User: How can a small helical binder grip a site that mixes exposed hydrophobic side chains, glycine-rich backbone and positive charges? The target is the SOUL heme-binding protein from Paracoccaceae.

Target sequence: MQILWLGLWLVMAGTAMADQQKHKGYEMPPYTVESVADGVELRRYGPHVVAEVTVTGDRSTAISRGFRALAGYIFGGNEGGEKIAMTVPVAQTPAGGDRWTVQFTMPGAYGVETLPVPRDAAVKLRQVAGDRQAVVTFSGLPQTADMETRAAKLRDWIAARGLTVTAGPHYQFYDAPLTLPWRRRNEVSFSVE

Starting minibinder: MKFKTASELFHELFDIYEKNLGDEEKFLEEAEKVAKIVEKQENGPELMKDFKEVVKFFEDLFQ

In silico complex, binder last:
Amino acid sequence: MQILWLGLWLVMAGTAMADQQKHKGYEMPPYTVESVADGVELRRYGPHVVAEVTVTGDRSTAISRGFRALAGYIFGGNEGGEKIAMTVPVAQTPAGGDRWTVQFTMPGAYGVETLPVPRDAAVKLRQVAGDRQAVVTFSGLPQTADMETRAAKLRDWIAARGLTVTAGPHYQFYDAPLTLPWRRRNEVSFSVE
Amino acid sequence: MKFKTASELFHELFDIYEKNLGDEEKFLEEAEKVAKIVEKQENGPELMKDFKEVVKFFEDLFQ
């Protein structure tokens, strides 16, 4: 009886997470949780569209400049002057050297062909195929050294499961800069196969 | 006109936000100066709707 109840709960929890993927009222990229072990979630992300920029600088400078460019796009920095709803998280991934790619996920109501053309040439729209990701969630201020340590630990966990990293690390920030440290949701993830 | 689009307002208010991190009162004080400029422009009524949305976005960031 408990096995059937746990099985039903896991199915409902997976469905509920996909149906209620919002953080403080903001839409999130679509995913389901396939499993949880050792504080790591294995998630299946569905197809979605991103707006992204690549920025030179240290991590915190790059996230700020990337955020500014992408927020400018969604607040009408496009050929139609259209306003697009903000989603969470803001994602940041190393792009080699002192470069970083910063991404917003576009609301699920948009396809790449229905999104307005960015006026800022640095803003690129890209259709992302779904992928599987190993994700660790943590609170506190997102310090670069701490996130690198978490990424290294997560990479070891992935290897121990016989999985292969295909992209990442991805750093994901769900909350505004002034959110109290214990209330912040931050994530480190890798795309895996 | 100093501000033609919501995007231009966003970038101006972003500058104000960055200079006043952790000080919402100062942010709003400086944003009011931008509001006075927008109100005087030919496109003021239309752009004022956008201004309010941008200010709300930044207010949410202070929470």

Reply: The site spans a target helix carrying F67, R68, A71 and G72, and loops carrying F75, K83, P177 and L178. The binder meets it with helices 1 and 3. All structures and outcomes here are model predictions, with no experimental test behind them. Each trial makes a substitution in the binder and is compared with the baseline, the best design so far.

User: Binder F14, in helix 1, lies against target F67 and R68. What does F14N do?

Reply: It ranks worse, and the model cannot place the binder with confidence. A small polar amide is probably a poor replacement for a ring covering this surface.

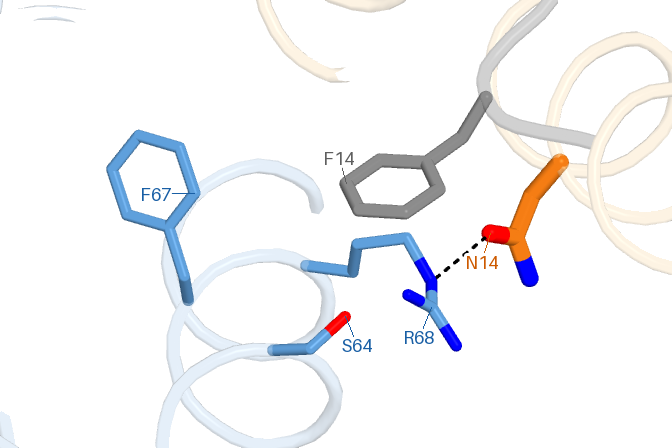
F14N near target S64, F67 and R68, with the old side chain gray, the new one orange and target residues blue. Here and below, any dashes link polar atoms that lie close in one sampled model; the discussion ignores those that don't recur across predictions.

User: In helix 3, E53 rests against target K83 and forms a salt bridge with it. What about E53D?

Reply: The ranking hardly moves. The shorter aspartate gives up the packing but keeps the salt bridge, so that packing seems dispensable.

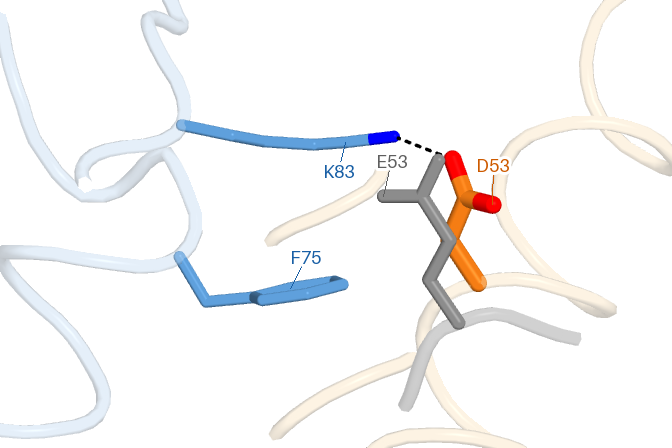
E53D beside target F75 and K83.

User: And F14A, replacing the ring that touches target F67 and R68?

Reply: It scores below the baseline, with no reliable pose. Alanine is nonpolar yet also loses ground, suggesting that this position needs bulk.

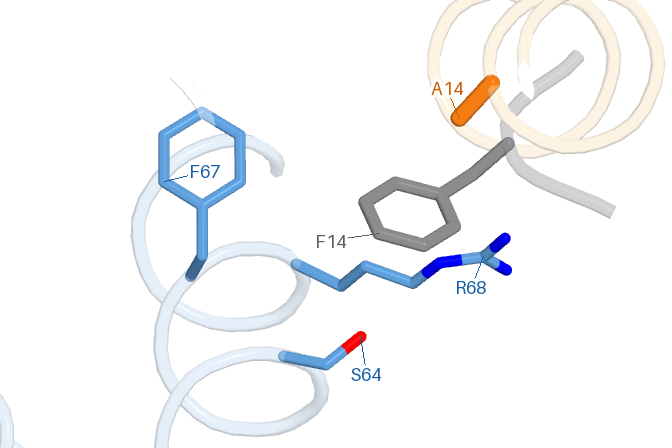
F14A with target S64, F67 and R68.

User: F10, in helix 1, covers target A71, G72 and F75. How does F10L fare?

Reply: It ranks about level. Leucine keeps A71 and F75 but loses G72, while binder F14 gains contact with A71. A sizeable aliphatic side chain can apparently do this job.

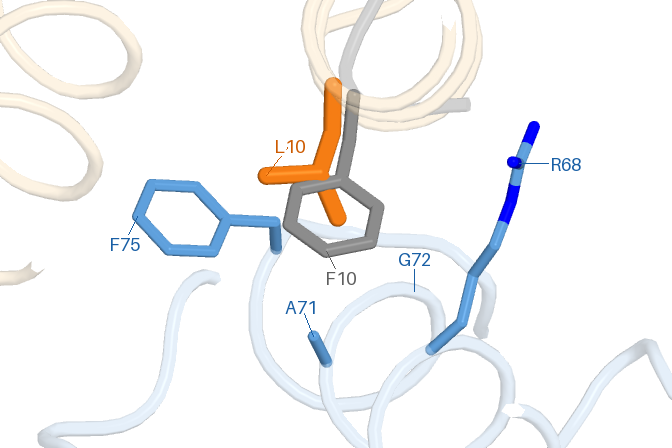
F10L among target R68, A71, G72 and F75.

User: D60, in helix 3, only grazes target Y26. What happens with D60V?

Reply: Predicted affinity is essentially unchanged. Valine makes no lasting target contact, so the aspartate probably contributes little in this design.

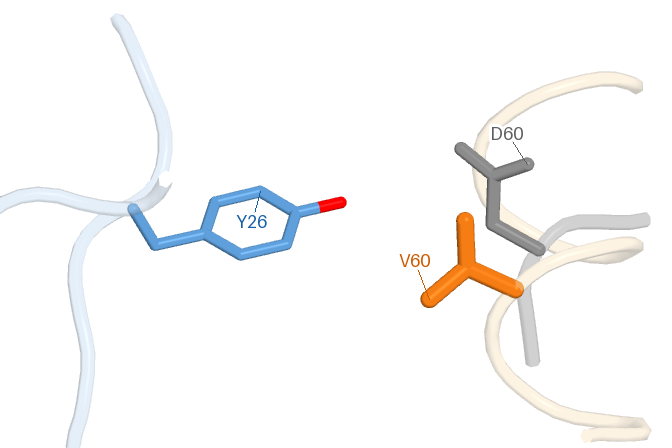
D60V near target Y26.

User: The backbone of S7, in helix 1, hydrogen-bonds to the backbone of target F75. What about S7G?

Reply: The calculation disfavors it, and the pose becomes uncertain. Glycine could make the same backbone bond, so the cause may be its flexibility, which tends to destabilize helices.

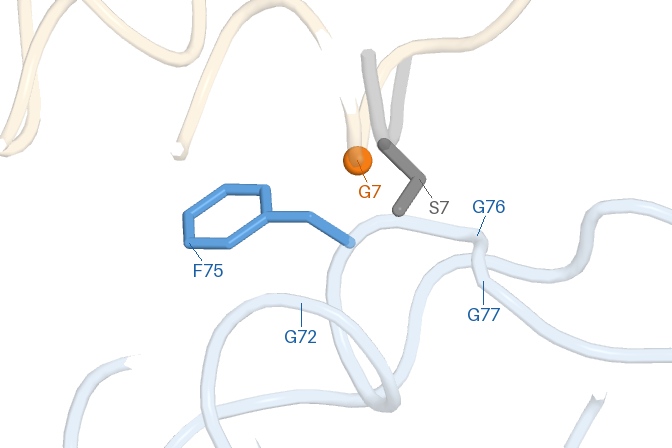
S7G beside target G72, F75, G76 and G77.

User: L61, in helix 3, touches target A176. What does L61F bring?

Reply: It scores about the same as the baseline. The ring reaches target F67 and P177 as well as A176, but the wider contact brings no predicted gain.

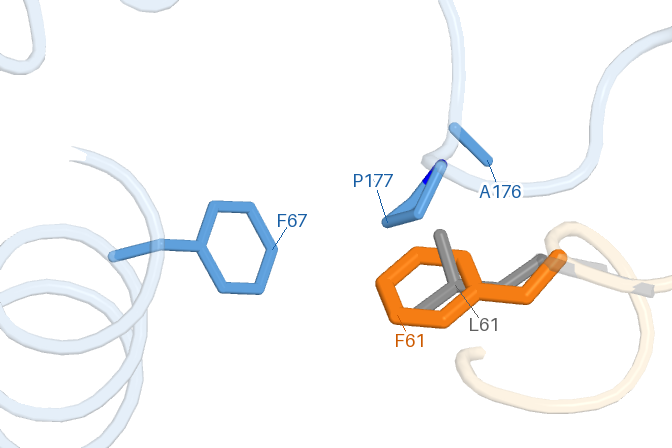
L61F with target F67, A176 and P177.

User: Y17, in helix 1, just brushes target P177. How does Y17Q do?

Reply: It is predicted to weaken binding, and no dependable pose emerges. So faint a contact does not explain this, though the ring might support the binder's own fold.

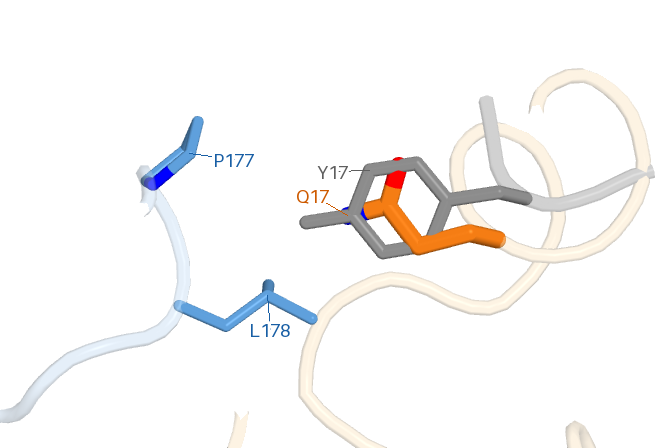
Y17Q near target P177 and L178.

User: The baseline is still the starting design, with S7 bonded through its backbone to target F75. What about S7N?

Reply: It ranks far better and becomes the baseline. Asparagine hydrogen-bonds to the backbone of target G72 and F75 and nestles against G76 and G77, although binder H11 loses its packing against target R68. Glycines leave backbone accessible, and the amide probably has the reach and polarity to exploit that.

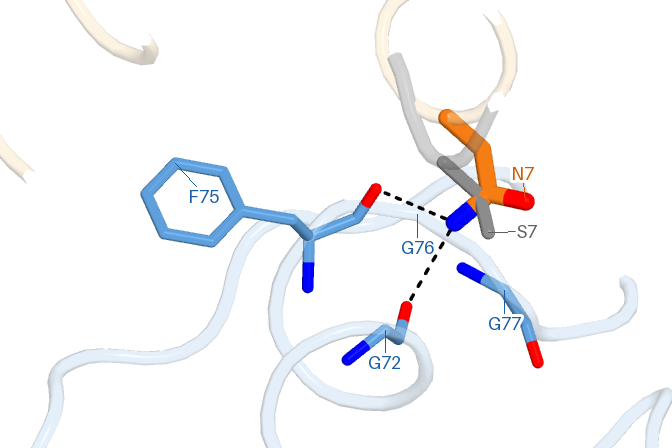
S7N with target G72, F75, G76 and G77.

User: With N7 in place, what does F10T do to the position covering target A71, G72 and F75?

Reply: It scores far below the baseline, and the model loses confidence in the pose. Since leucine is tolerated, threonine is probably too small and polar for this patch, and it also suits helices less well.

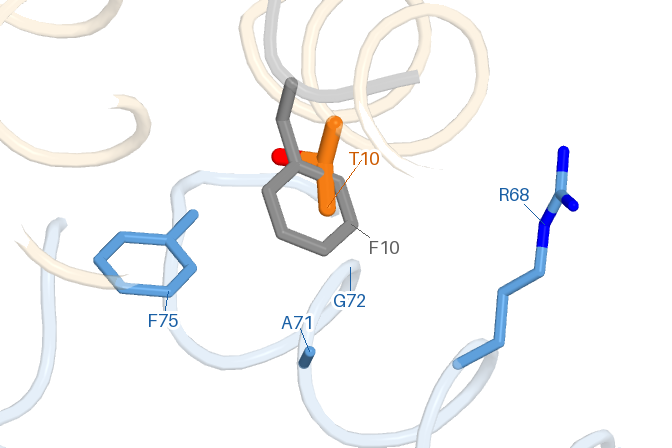
F10T among target R68, A71, G72 and F75.

User: F57, in helix 3, meets target F67, F75 and M86. How does F57W compare?

Reply: Predicted affinity is lower. Tryptophan keeps those partners and adds target A71, so lost contacts are not the explanation. The larger ring may crowd a space that phenylalanine already fills.

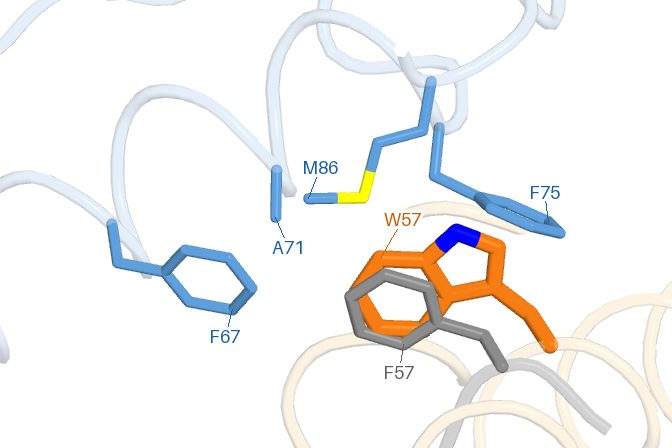
F57W with target F67, A71, F75 and M86.

User: What about E53S, removing the glutamate that leans on target K83 and pairs with its charge?

Reply: The calculation shows no real preference. Serine hydrogen-bonds to K83 instead, suggesting that a negative charge is optional here.

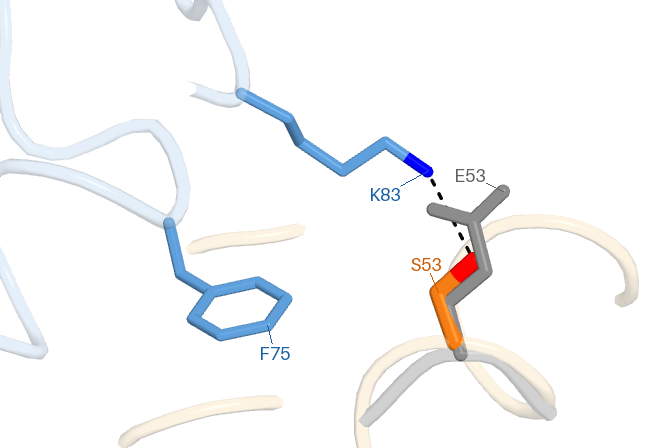
E53S beside target F75 and K83.

User: F62, in helix 3, sits against target L178. What does F62Y do?

Reply: It is predicted to strengthen binding and joins N7 in the baseline. Tyrosine touches the same L178, so the contacts do not explain the gain. Its hydroxyl may suit a partly exposed position.

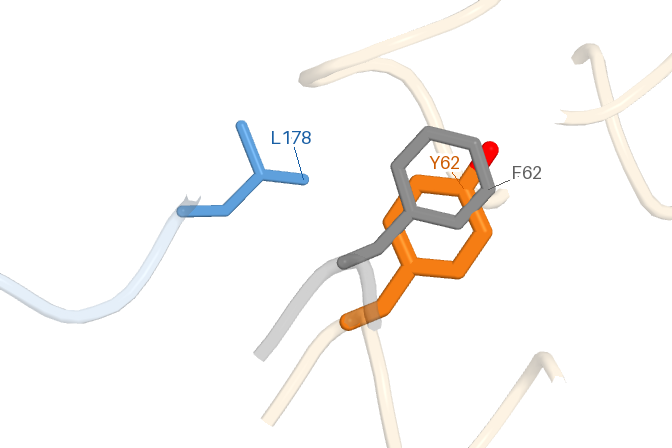
F62Y beside target L178.

User: On this baseline, E53 still has its packing and salt bridge with target K83. How does E53D fare here?

Reply: Again it ranks about the same. Aspartate retains the salt bridge, and side-chain length seems to matter little.

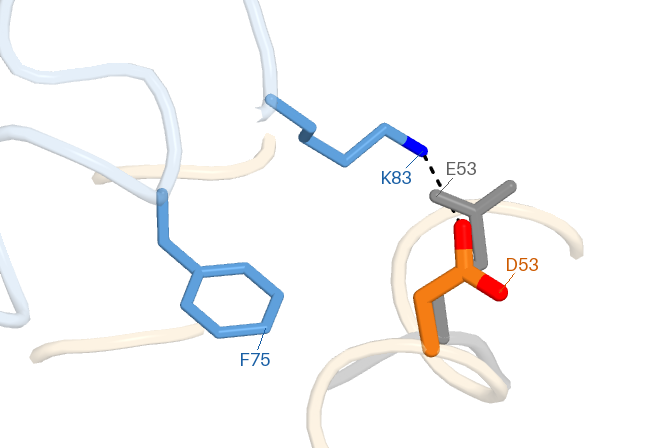
E53D with target F75 and K83.

User: L21, in a binder loop, has no consistent target contact. What about L21M?

Reply: Predicted affinity stays about where it is. Methionine reaches target P177, but this contact is probably too peripheral to count for much.

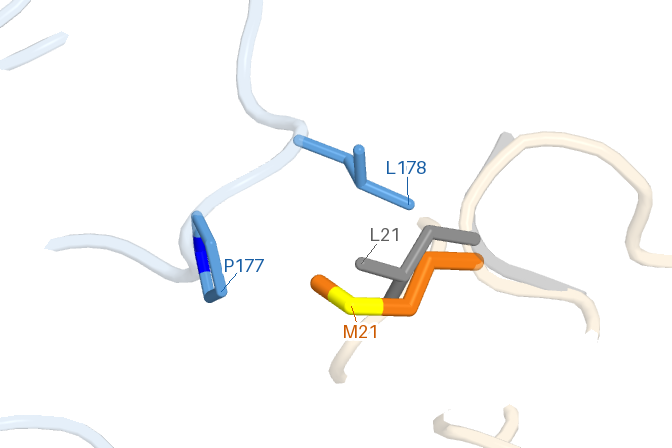
L21M near target P177 and L178.

User: And L21I, replacing that same unengaged leucine?

Reply: It scores level with the baseline. Isoleucine only skims target L178, which fits a position at the margin of the interface.

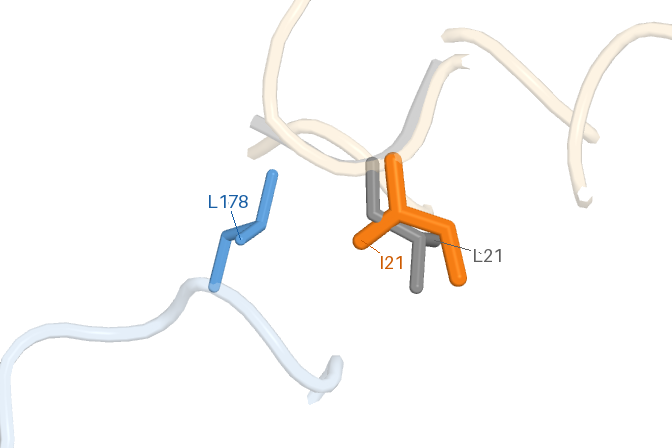
L21I near target L178.

User: A6, in helix 1, lightly touches target F75 and K83. What does A6M do?

Reply: The calculation favors it, so M6 is carried forward with N7 and Y62. Methionine settles against F75 and K83. Meanwhile, binder D50 and E53 lose their salt bridges to K83, and E53 its packing too. Covering nonpolar surface plausibly outweighs those charge pairs.

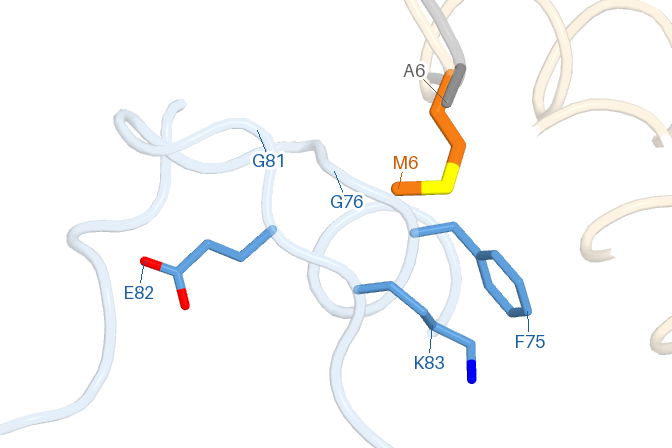
A6M among target F75, G76, G81, E82 and K83.

User: In this baseline, L61 rests on target F67. What about L61Y?

Reply: It ranks worse. Tyrosine touches target F67, A176 and P177, as phenylalanine does without penalty. The hydroxyl may be poorly accommodated, but the two trials use different baselines, so that remains uncertain.

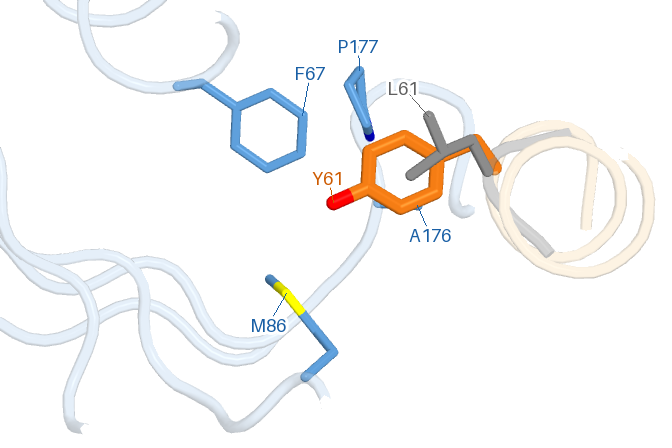
L61Y with target F67, M86, A176 and P177.

User: Which design comes out best overall?

Reply: The one carrying A6M/S7N/F62Y. It ranks far better than the start and has a confidently predicted interface, with S7N providing the largest step.

Final sequence: MKFKTMNELFHELFDIYEKNLGDEEKFLEEAEKVAKIVEKQENGPELMKDFKEVVKFFEDLYQ

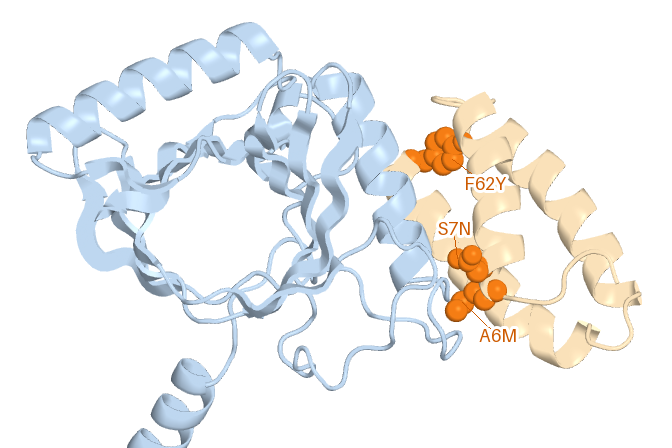
The final complex, with the target pale blue, the binder pale orange and side chains that differ from the start as orange spheres.

User: So what does this target want from a binder?

Reply: The predictions favor hydrophobic cover around target F67, A71 and F75, next to a polar side chain that bonds to exposed target backbone. In the binder, that means phenylalanine or leucine at 10, phenylalanine at 14 and 57, and asparagine at 7. Methionine at 6 extends the cover toward target K83, and tyrosine is preferred at 62, against target L178. Y17 is worth keeping despite its faint contact.

Binder H11, D15 and E18 make polar contacts with target R68, and V54 touches target F75, but no trial tests their importance. Binder positions 21, 53 and 60 tolerate the substitutions tried, and salt bridges to target K83 appear expendable.

The predictions argue against small or polar replacements at binder positions 10 and 14, glycine at 7, glutamine at 17, tryptophan at 57 and tyrosine at 61, where leucine suffices. Touching more target residues does not by itself raise predicted affinity.